# Side-chain recognition between a minibinder and glutamyl-tRNA amidotransferase

The target, from bacterial glutamyl-tRNA amidotransferase: MSLKDKITEEIKAAMKAKDKVRLETVRSIKKVILEEEVNARAAGKDSLTEAQEMDILARLAKQRRDSIEQYTQVGRQELADQEAAELAILEEYLPKQLSDDEIAQVIDEIIVQVGASSAKDMGKVMGPAMQQLKGKADGKKVQEMVKSKLN

The starting binder, 94 residues long: SLEEEELEEEAEELAEFLERLMEKYDFDLDDIVIAGEVILEKHDPENVAGINAIERAAEGGVEEFAREYLRQMRRAGVSLERIKEELEEVLEKV

Folding the sequences together gives this model.
């Protein structure tokens, strides 16, 4: 079942439960997916891949985290709490995010597995790392860690 | 024109039906709009402009929403009677 189909069923369930926060959250996910599908077809591509759907969810979650931080800094805690409730719902669709230490451990294991020893081996590490950490870590952070470890 | 009169008559009928649905299931217009978006996407995939149009129409109330929703759904080839069936199906898990 695609993410879009799952979200459609979640919209129906949230309506019946009268769960307004969940309803608005899952509705926003669906709208972004639809917009990205339109953009992809305009560029001559097929529908979104599972990885692209995961990237959308991660981006929406990051936007909520940024909003929470901003509202907290200016003393608008009621708005921060609302964003936190939406974030919790978005996170139900994401794998648990890894800490920096957990990411580093995965990268160390991959470096051993592929026998990487220097910066010229970065490509050998990056492919498996991005695949294994998909949806669990920020890709730029992974790249920076790999670069640092192979320098 | 005759086409405009037919749209207005069907829009009035749809608006009355929506009011009955809202009472029957204890939903407000925002809930009906969300159900309508699910159905519109099913019949007219990727019509983001249509979704935005029905949301804007809903700001003017159930009658404006019904007119715009009917316009969008007729463009997708969906009759008023089919619209009613599908709205009830989406809302009917009770």
């Amino acid at each position: 079942m695609s993410l879009k189909d799952k979200i459609t069923e979640e919209i129906k369930a949230a309506m019946k439960a009268k769960d307004k926060v969940r309803l608005e959250t899952v509705r926003s996910i669906k709208k972004v997916i639809l917009e990205e599908e339109v953009n992809a077809r305009a560029a001559g591509k097929d529908s979104l891949t599972e990885a692209q759907e995961m990237d959308i969810l991660a981006r929406l979650a990051k936007q909520r985290r940024d909003s929470i931080e901003q509202y907290t800094q200016v003393g608008r805690q009621e708005l921060a709490d609302q964003e936190a409730a939406e974030l919790a719902i978005l996170e139900e669709y994401l794998p648990k995010q890894l800490s920096d230490d957990e990411i580093a451990q995965v990268i160390d294991e991959i470096i051993v597995q592929v026998g990487a020893s220097s910066a010229k081996d970065m490509g050998k590490v990056m492919g498996p790392a991005m695949q294994q950490l998909k949806g669990k870590a920020d890709g730029k952070k992974v790249q920076e860690m790999v670069k640092s470890k192979l320098n | 024109s005759l086409e405009e009169e037919e749209l207005e008559e069907e829009a009035e009928e749809l608006a009355e039906f929506l009011e009955r649905l809202m009472e029957k299931y204890d939903f407000d217009l925002d809930d009906i709009v969300i159900a309508g978006e699910v159905i519109l996407e099913k019949h007219d995939p990727e019509n983001v402009a249509g979704i935005n149009a029905i949301e804007r129409a809903a700001e003017g109330g159930v009658e404006e929403f019904a007119r715009e929703y009917l316009r969008q759904m007729r463009r997708a080839g969906v009759s008023l009677e089919r619209i009613k069936e599908e709205l009830e199906e989406v809302l009917e898990k009770v």

The site is largely helical, with lysines and arginines surrounding the nonpolar Met15, Leu23 and Leu34. The binder meets these charges with carboxylates: its Asp28 and Asp31 pair with target Lys20, its Glu37 with Arg27, its Glu41 with Lys4 and Lys30, its Glu46 with Arg41, and its Glu55 with Arg27 and Lys31. All structures and binding effects here are computed, and none has been measured.

## I51V/L91H

In this model, I51V/L91H appears to leave the binder worse at binding the target. In the starting design, binder Ile51 only grazes target Leu34, as binder Leu91 does target Met15. The mutant cannot be placed with confidence. Both mutations reduce nonpolar character, but such faint contacts do not explain the loss.

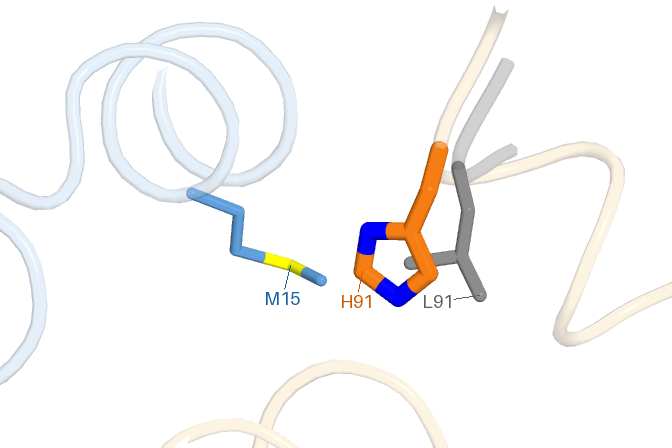
L91H near target Met15, with the old side chain in gray, the new one in orange and target residues in blue. Throughout, dashed lines are the polar contacts of just the one model drawn; the text follows the consensus of the predictions, so the two can differ.

## A35W/E41W

There is reason to expect that A35W/E41W weakens binding. Binder Ala35 brushes target Met15, while binder Glu41 bridges target Lys4 and Lys30 and rests against Leu34. No reliable complex emerges with the tryptophans. An indole cannot replace those salt bridges, though added bulk at either position may also contribute.

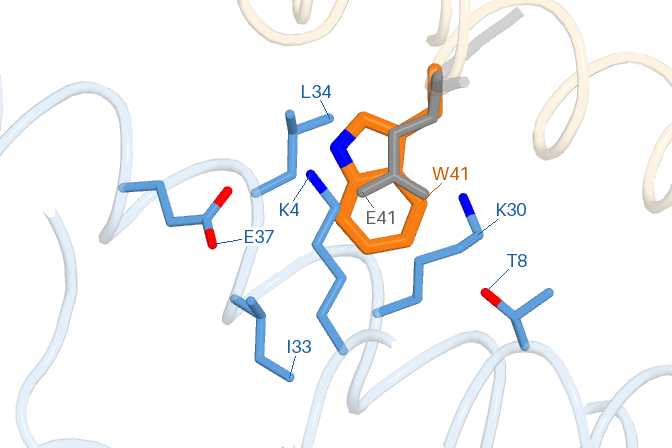
E41W with target Lys4, Thr8, Lys30 and Leu34.

## D26H/D31K

Incorporating D26H/D31K is predicted to reduce affinity. Binder Asp26 has a backbone hydrogen bond to target Lys18, and binder Asp31 pairs with target Lys20. The mutant's placement is uncertain, but a lysine facing Lys20 plausibly turns attraction into repulsion.

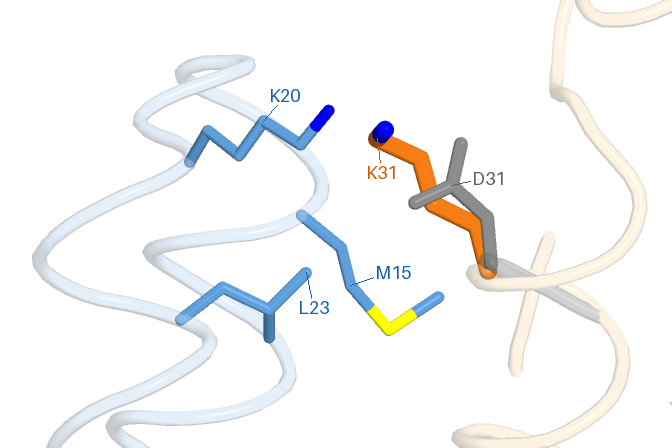
D31K with target Met15, Lys20 and Leu23.

## K93E/V94Q

The K93E/V94Q mutant is modelled to bind more tightly than the parent sequence, and replaces it. At the binder's C-terminus, Lys93 and Val94 originally skim target Lys16. Afterward, Glu93 lightly touches target Lys18, Gln94 has no lasting partner, and binder Phe27 gains packing against Lys18. Exchanging a positive charge for a negative one may suit this lysine-rich edge, although neither mutation is tested alone.

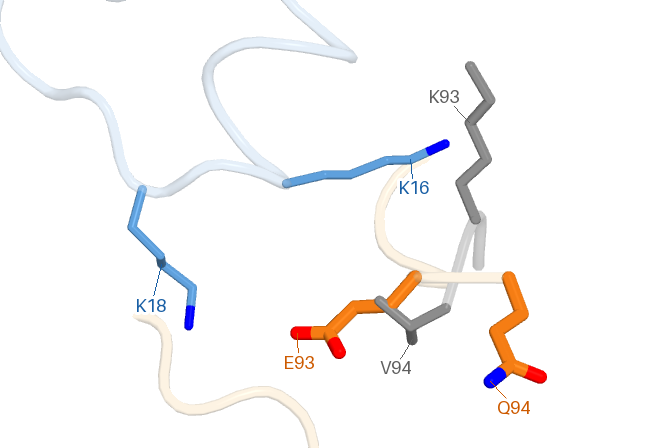
K93E/V94Q beside target Lys16 and Lys18.

## D31E/A35Y

For D31E/A35Y, the computed binding verdict is unfavorable. In binder helix 2, position 31 trades its salt bridge with target Lys20 for packing against Leu23. Binder Tyr35 keeps alanine's contact with target Met15 and adds Lys12, while binder Gln94 reaches target Lys16. The extra packing apparently fails to repay the lost ion pair or the cost of accommodating a ring.

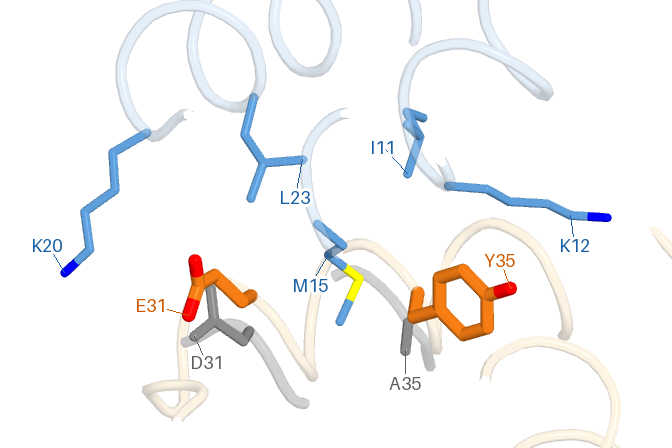
D31E/A35Y with target Lys12, Met15, Lys20 and Leu23.

## D28S/E37L

In the model, D28S/E37L appears to make a poorer binder. It removes the loop carboxylate that pairs with target Lys20 and the helix 2 carboxylate that pairs with target Arg27, and no dependable binding mode remains. Probably at least one of these salt bridges matters.

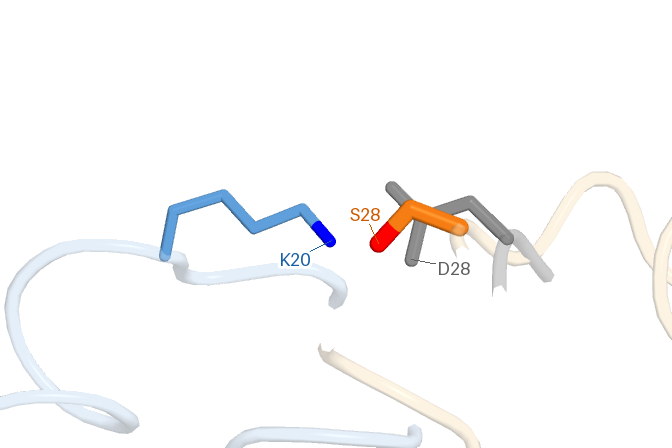
D28S beside target Lys20.

## D31W/V48I

D31W/V48I can be expected to weaken binding. Binder Trp31 gives up the salt bridge to spread over target Met15, Lys18, Lys20 and Leu23, while binder Phe27 loses Met15. In helix 3, binder Ile48 retains valine's packing against target Leu34 and also touches Glu35. The indole may gain its contacts at its neighbor's expense.

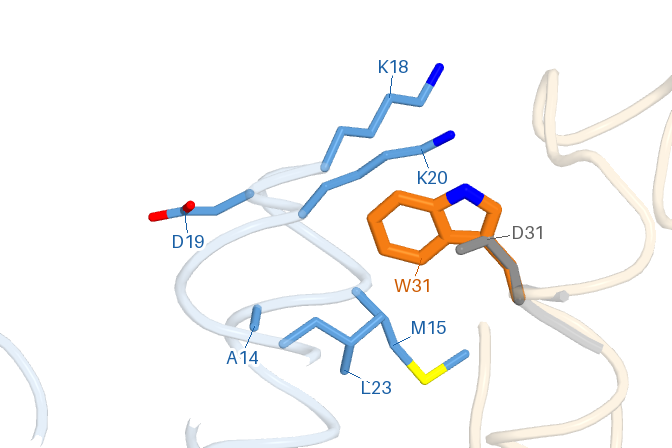
D31W with target Met15, Lys18, Lys20 and Leu23.

## E46Q/I51F

Incorporating E46Q/I51F is predicted to leave affinity about the same. Binder Gln46 still lies against target Arg41 but lacks glutamate's salt bridge, while binder Phe51 settles onto target Leu34, which isoleucine scarcely reaches. A loss and a gain may cancel, or both may be minor. The parent sequence is kept.

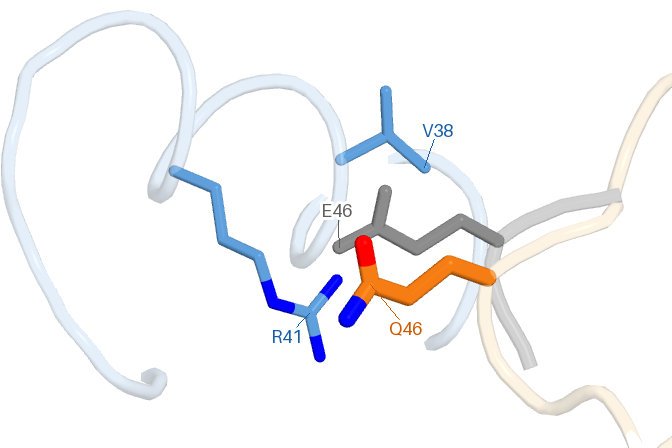
E46Q with target Val38 and Arg41.

## I34A/Q94V

The modelled complex with the I34A/Q94V mutant is tighter than that of the parent sequence, and both mutations carry forward. Binder Ala34 keeps isoleucine's contacts with target Leu23 and Arg27 but releases Met15. The restored binder Val94 lies against target Lys12, Met15 and Lys16, where glutamine holds nothing steadily.

Elsewhere, binder Asn52 gains a hydrogen bond to target Lys31 and binder Glu93 a salt bridge to target Lys12, while binder Asp31 loses its bridge to Lys20. Since the same valine hardly meets the target in the starting design, the smaller residue at 34 may let the binder seat differently.

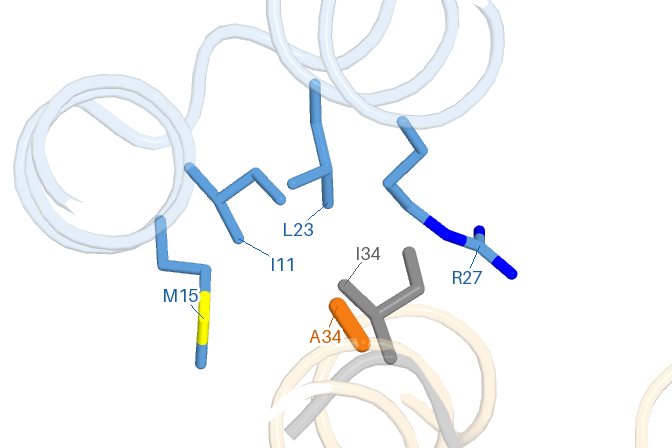
I34A with target Ile11, Met15, Leu23 and Arg27.

## V90F/V94L

For V90F/V94L, the predicted effect on binding is favorable, and this mutant becomes the parent sequence. In binder helix 5, Val90 has no persistent contact, whereas Phe90 reaches target Lys12 and Met15. Binder Leu94 covers the same pair, without valine's Lys16 contact. Binder Val38 gains target Ile11, and the Glu93 salt bridge disappears. The larger side chains probably cover the methionine and the lysine's aliphatic stem more fully.

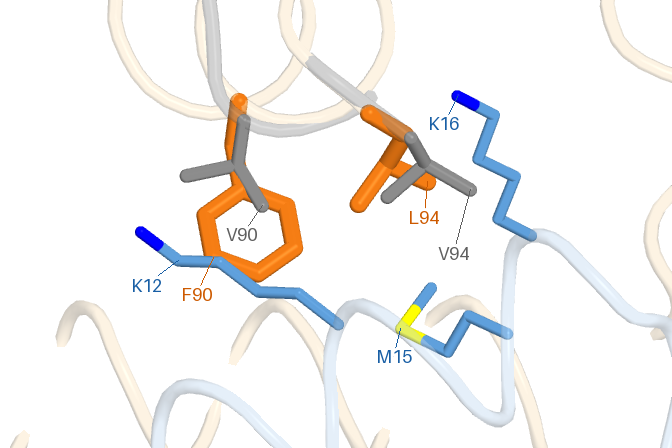
V90F/V94L with target Lys12, Met15 and Lys16.

## D26L/E46Y

In this model, D26L/E46Y leaves the binder far worse at binding, and docked differently. The backbone hydrogen bond at binder position 26 moves from target Lys18 to Arg27. Binder Tyr46 keeps neither glutamate's salt bridge with target Arg41 nor its packing against target Val38. Because E46Q/I51F is tolerated, the lost charge at 46 seems an incomplete explanation.

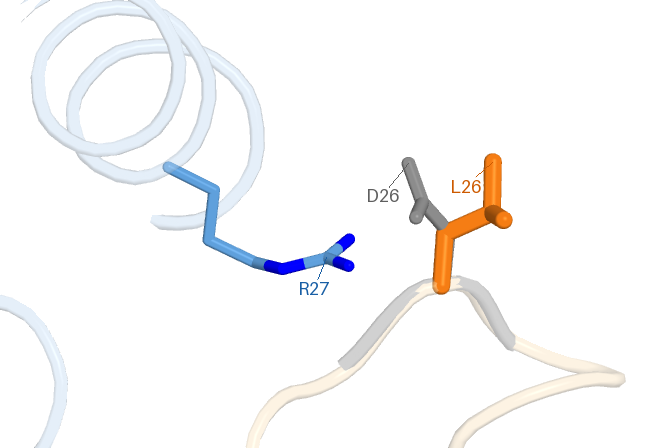
D26L near target Arg27, with the old binder laid onto the new pose.

## V38L/E41D

There is reason to expect that V38L/E41D makes binding neither stronger nor weaker. Binder Leu38 adds target Lys30 to valine's contacts with Thr8 and Ile11. Binder Asp41 preserves both salt bridges but no longer reaches target Leu34, and binder Phe27 loses target Met15. With charge conserved, the packing changes appear to balance, and the parent sequence stays.

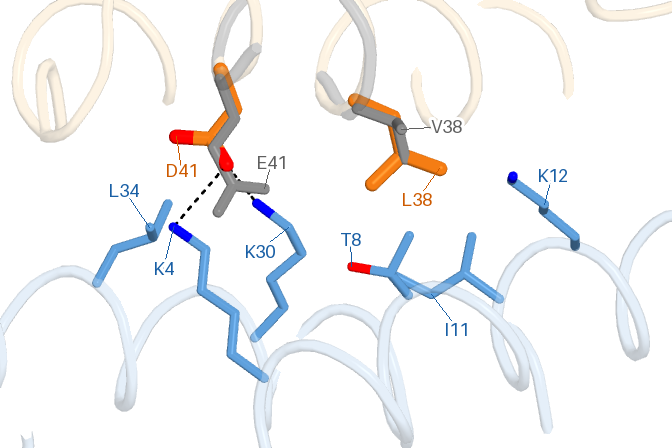
V38L/E41D with target Lys4, Thr8, Ile11, Lys30 and Leu34.

## D26A/F90R

Incorporating D26A/F90R is predicted to reduce affinity sharply, with no trustworthy docking. Arginine replaces the binder ring covering target Lys12 and Met15, plausibly bringing an unwelcome positive charge. Alanine could in principle keep the backbone hydrogen bond to target Lys18, but it removes an acid near a basic surface.

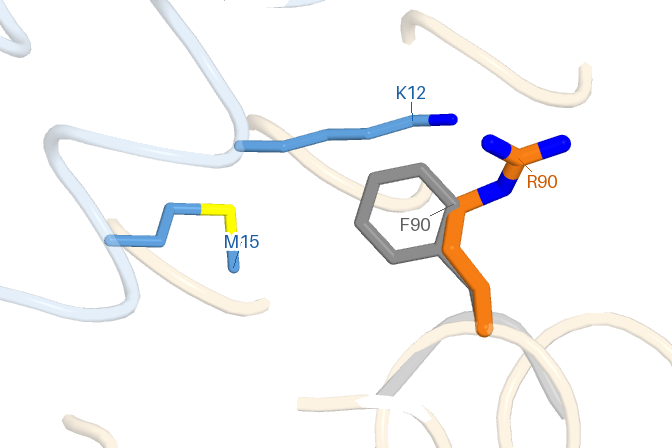
F90R near target Lys12 and Met15, with the mutant laid onto the earlier design's pose.

## V48Y/L94Y

The V48Y/L94Y mutant is computed to bind much less tightly than the parent sequence. Binder Tyr48 keeps valine's contacts with target Leu34 and Glu35, adds Lys31 and hydrogen-bonds to Glu35. Binder Tyr94, however, leaves target Lys12 and Met15 for Lys16. Binder Val38 loses target Thr8, and binder Glu41 loses target Leu34, suggesting that the added bulk disturbs the seating of helix 2.

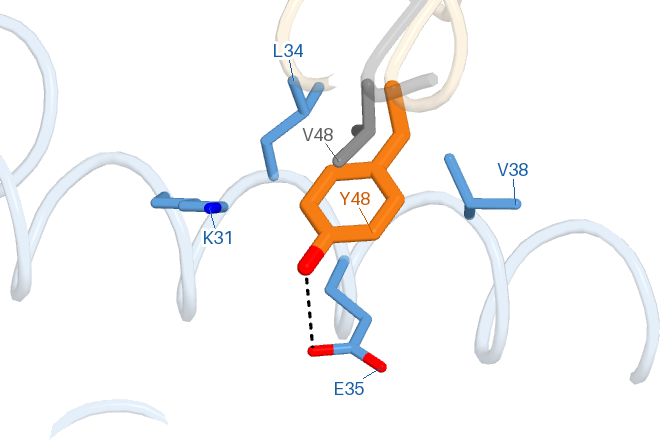
V48Y with target Lys31, Leu34, Glu35 and Val38.

## F27M/E37D

For F27M/E37D, the computed binding verdict is neutral, and neither mutation is retained. Binder Met27 only brushes target Lys18, whereas phenylalanine rests on both Met15 and Lys18. Binder Asp37 maintains the bridge to target Arg27. Binder Val38 loses target Ile11, but binder Ala34 picks up Met15, perhaps in compensation.

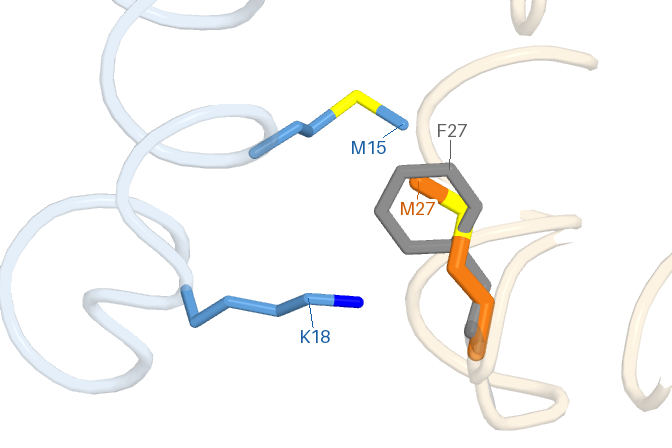
F27M with target Met15 and Lys18.

## V48D/F90V

In the model, V48D/F90V appears to make a much poorer binder, with an altered pose. Binder Asp48 loses valine's hold on target Leu34 and Glu35, and binder Val90 touches target Met15 without reaching Lys12. A carboxylate probably fits badly beside a leucine and a glutamate, though the missing ring may share responsibility.

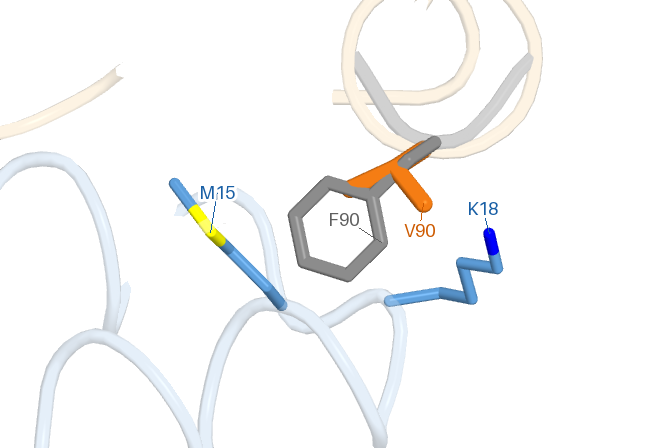
F90V near target Met15 and Lys18, with the old binder laid onto the new pose.

## E37K/L94V

E37K/L94V is expected to weaken binding greatly, and the binder again sits differently. Binder Lys37 loses the bridge to target Arg27 and merely grazes Lys12. Binder position 94 shifts from target Lys12 and Met15 to Met15, Lys18 and Leu23. Since an earlier parent sequence accommodates Val94, charge reversal is the likelier cause, although it is not isolated.

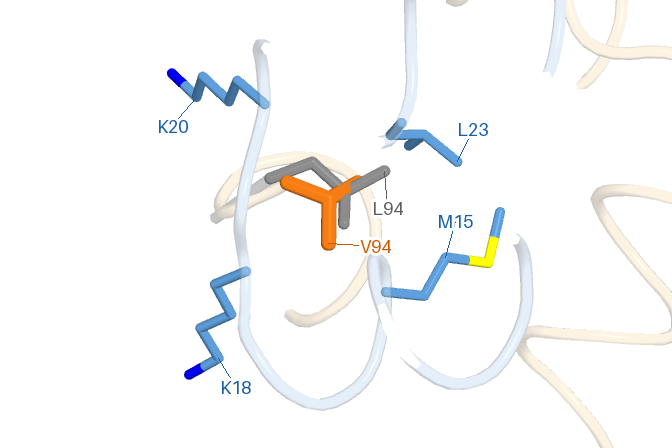
L94V near target Met15, Lys18, Lys20 and Leu23, with the old binder laid onto the new pose.

## I34A/V90F/K93E/V94L

The best design of the series carries I34A/V90F/K93E/V94L. Its interface is confidently modelled, and its predicted binding is far better than that of the start.

Its sequence: SLEEEELEEEAEELAEFLERLMEKYDFDLDDIVAAGEVILEKHDPENVAGINAIERAAEGGVEEFAREYLRQMRRAGVSLERIKEELEEFLEEL

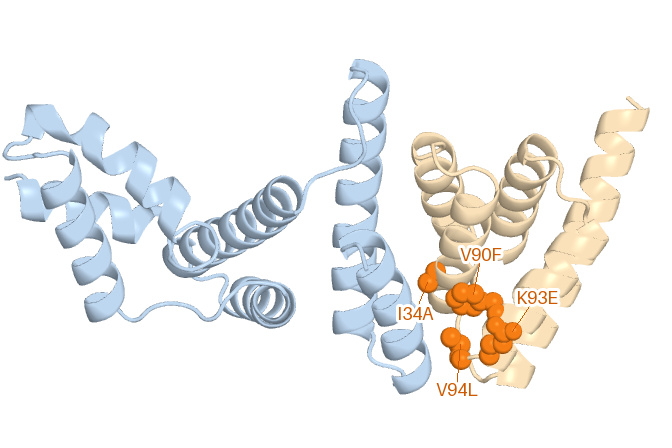
The whole final complex, with the target in pale blue, the binder in pale orange and side chains that differ from the start as orange spheres.

The predictions favor a binder that combines carboxylates with closely fitted nonpolar side chains. Binder acids at 28, 37, 41 and 55 meet target Lys20, Arg27, Lys4, Lys30 and Lys31, supported by hydrogen bonds at binder Asp26 and Asn52. Aspartate appears acceptable at 37 and 41, and the salt bridges from 31 and 46 seem dispensable in some settings.

For packing, the models favor binder Phe90 and Leu94 over target Lys12 and Met15, a small Ala34 against target Leu23 and Arg27, and a compact Val48 against target Leu34. Binder Phe27 and Val38 complete the surface and appear to tolerate similar nonpolar residues.

Because the mutations come in pairs, these preferences remain inferences. The changes to avoid, by prediction, are positive charge at binder 31, 37 or 90, an acid at 48, replacement of Asp26, and large aromatics at 31, 35, 41, 48 or 94, even where they add contacts.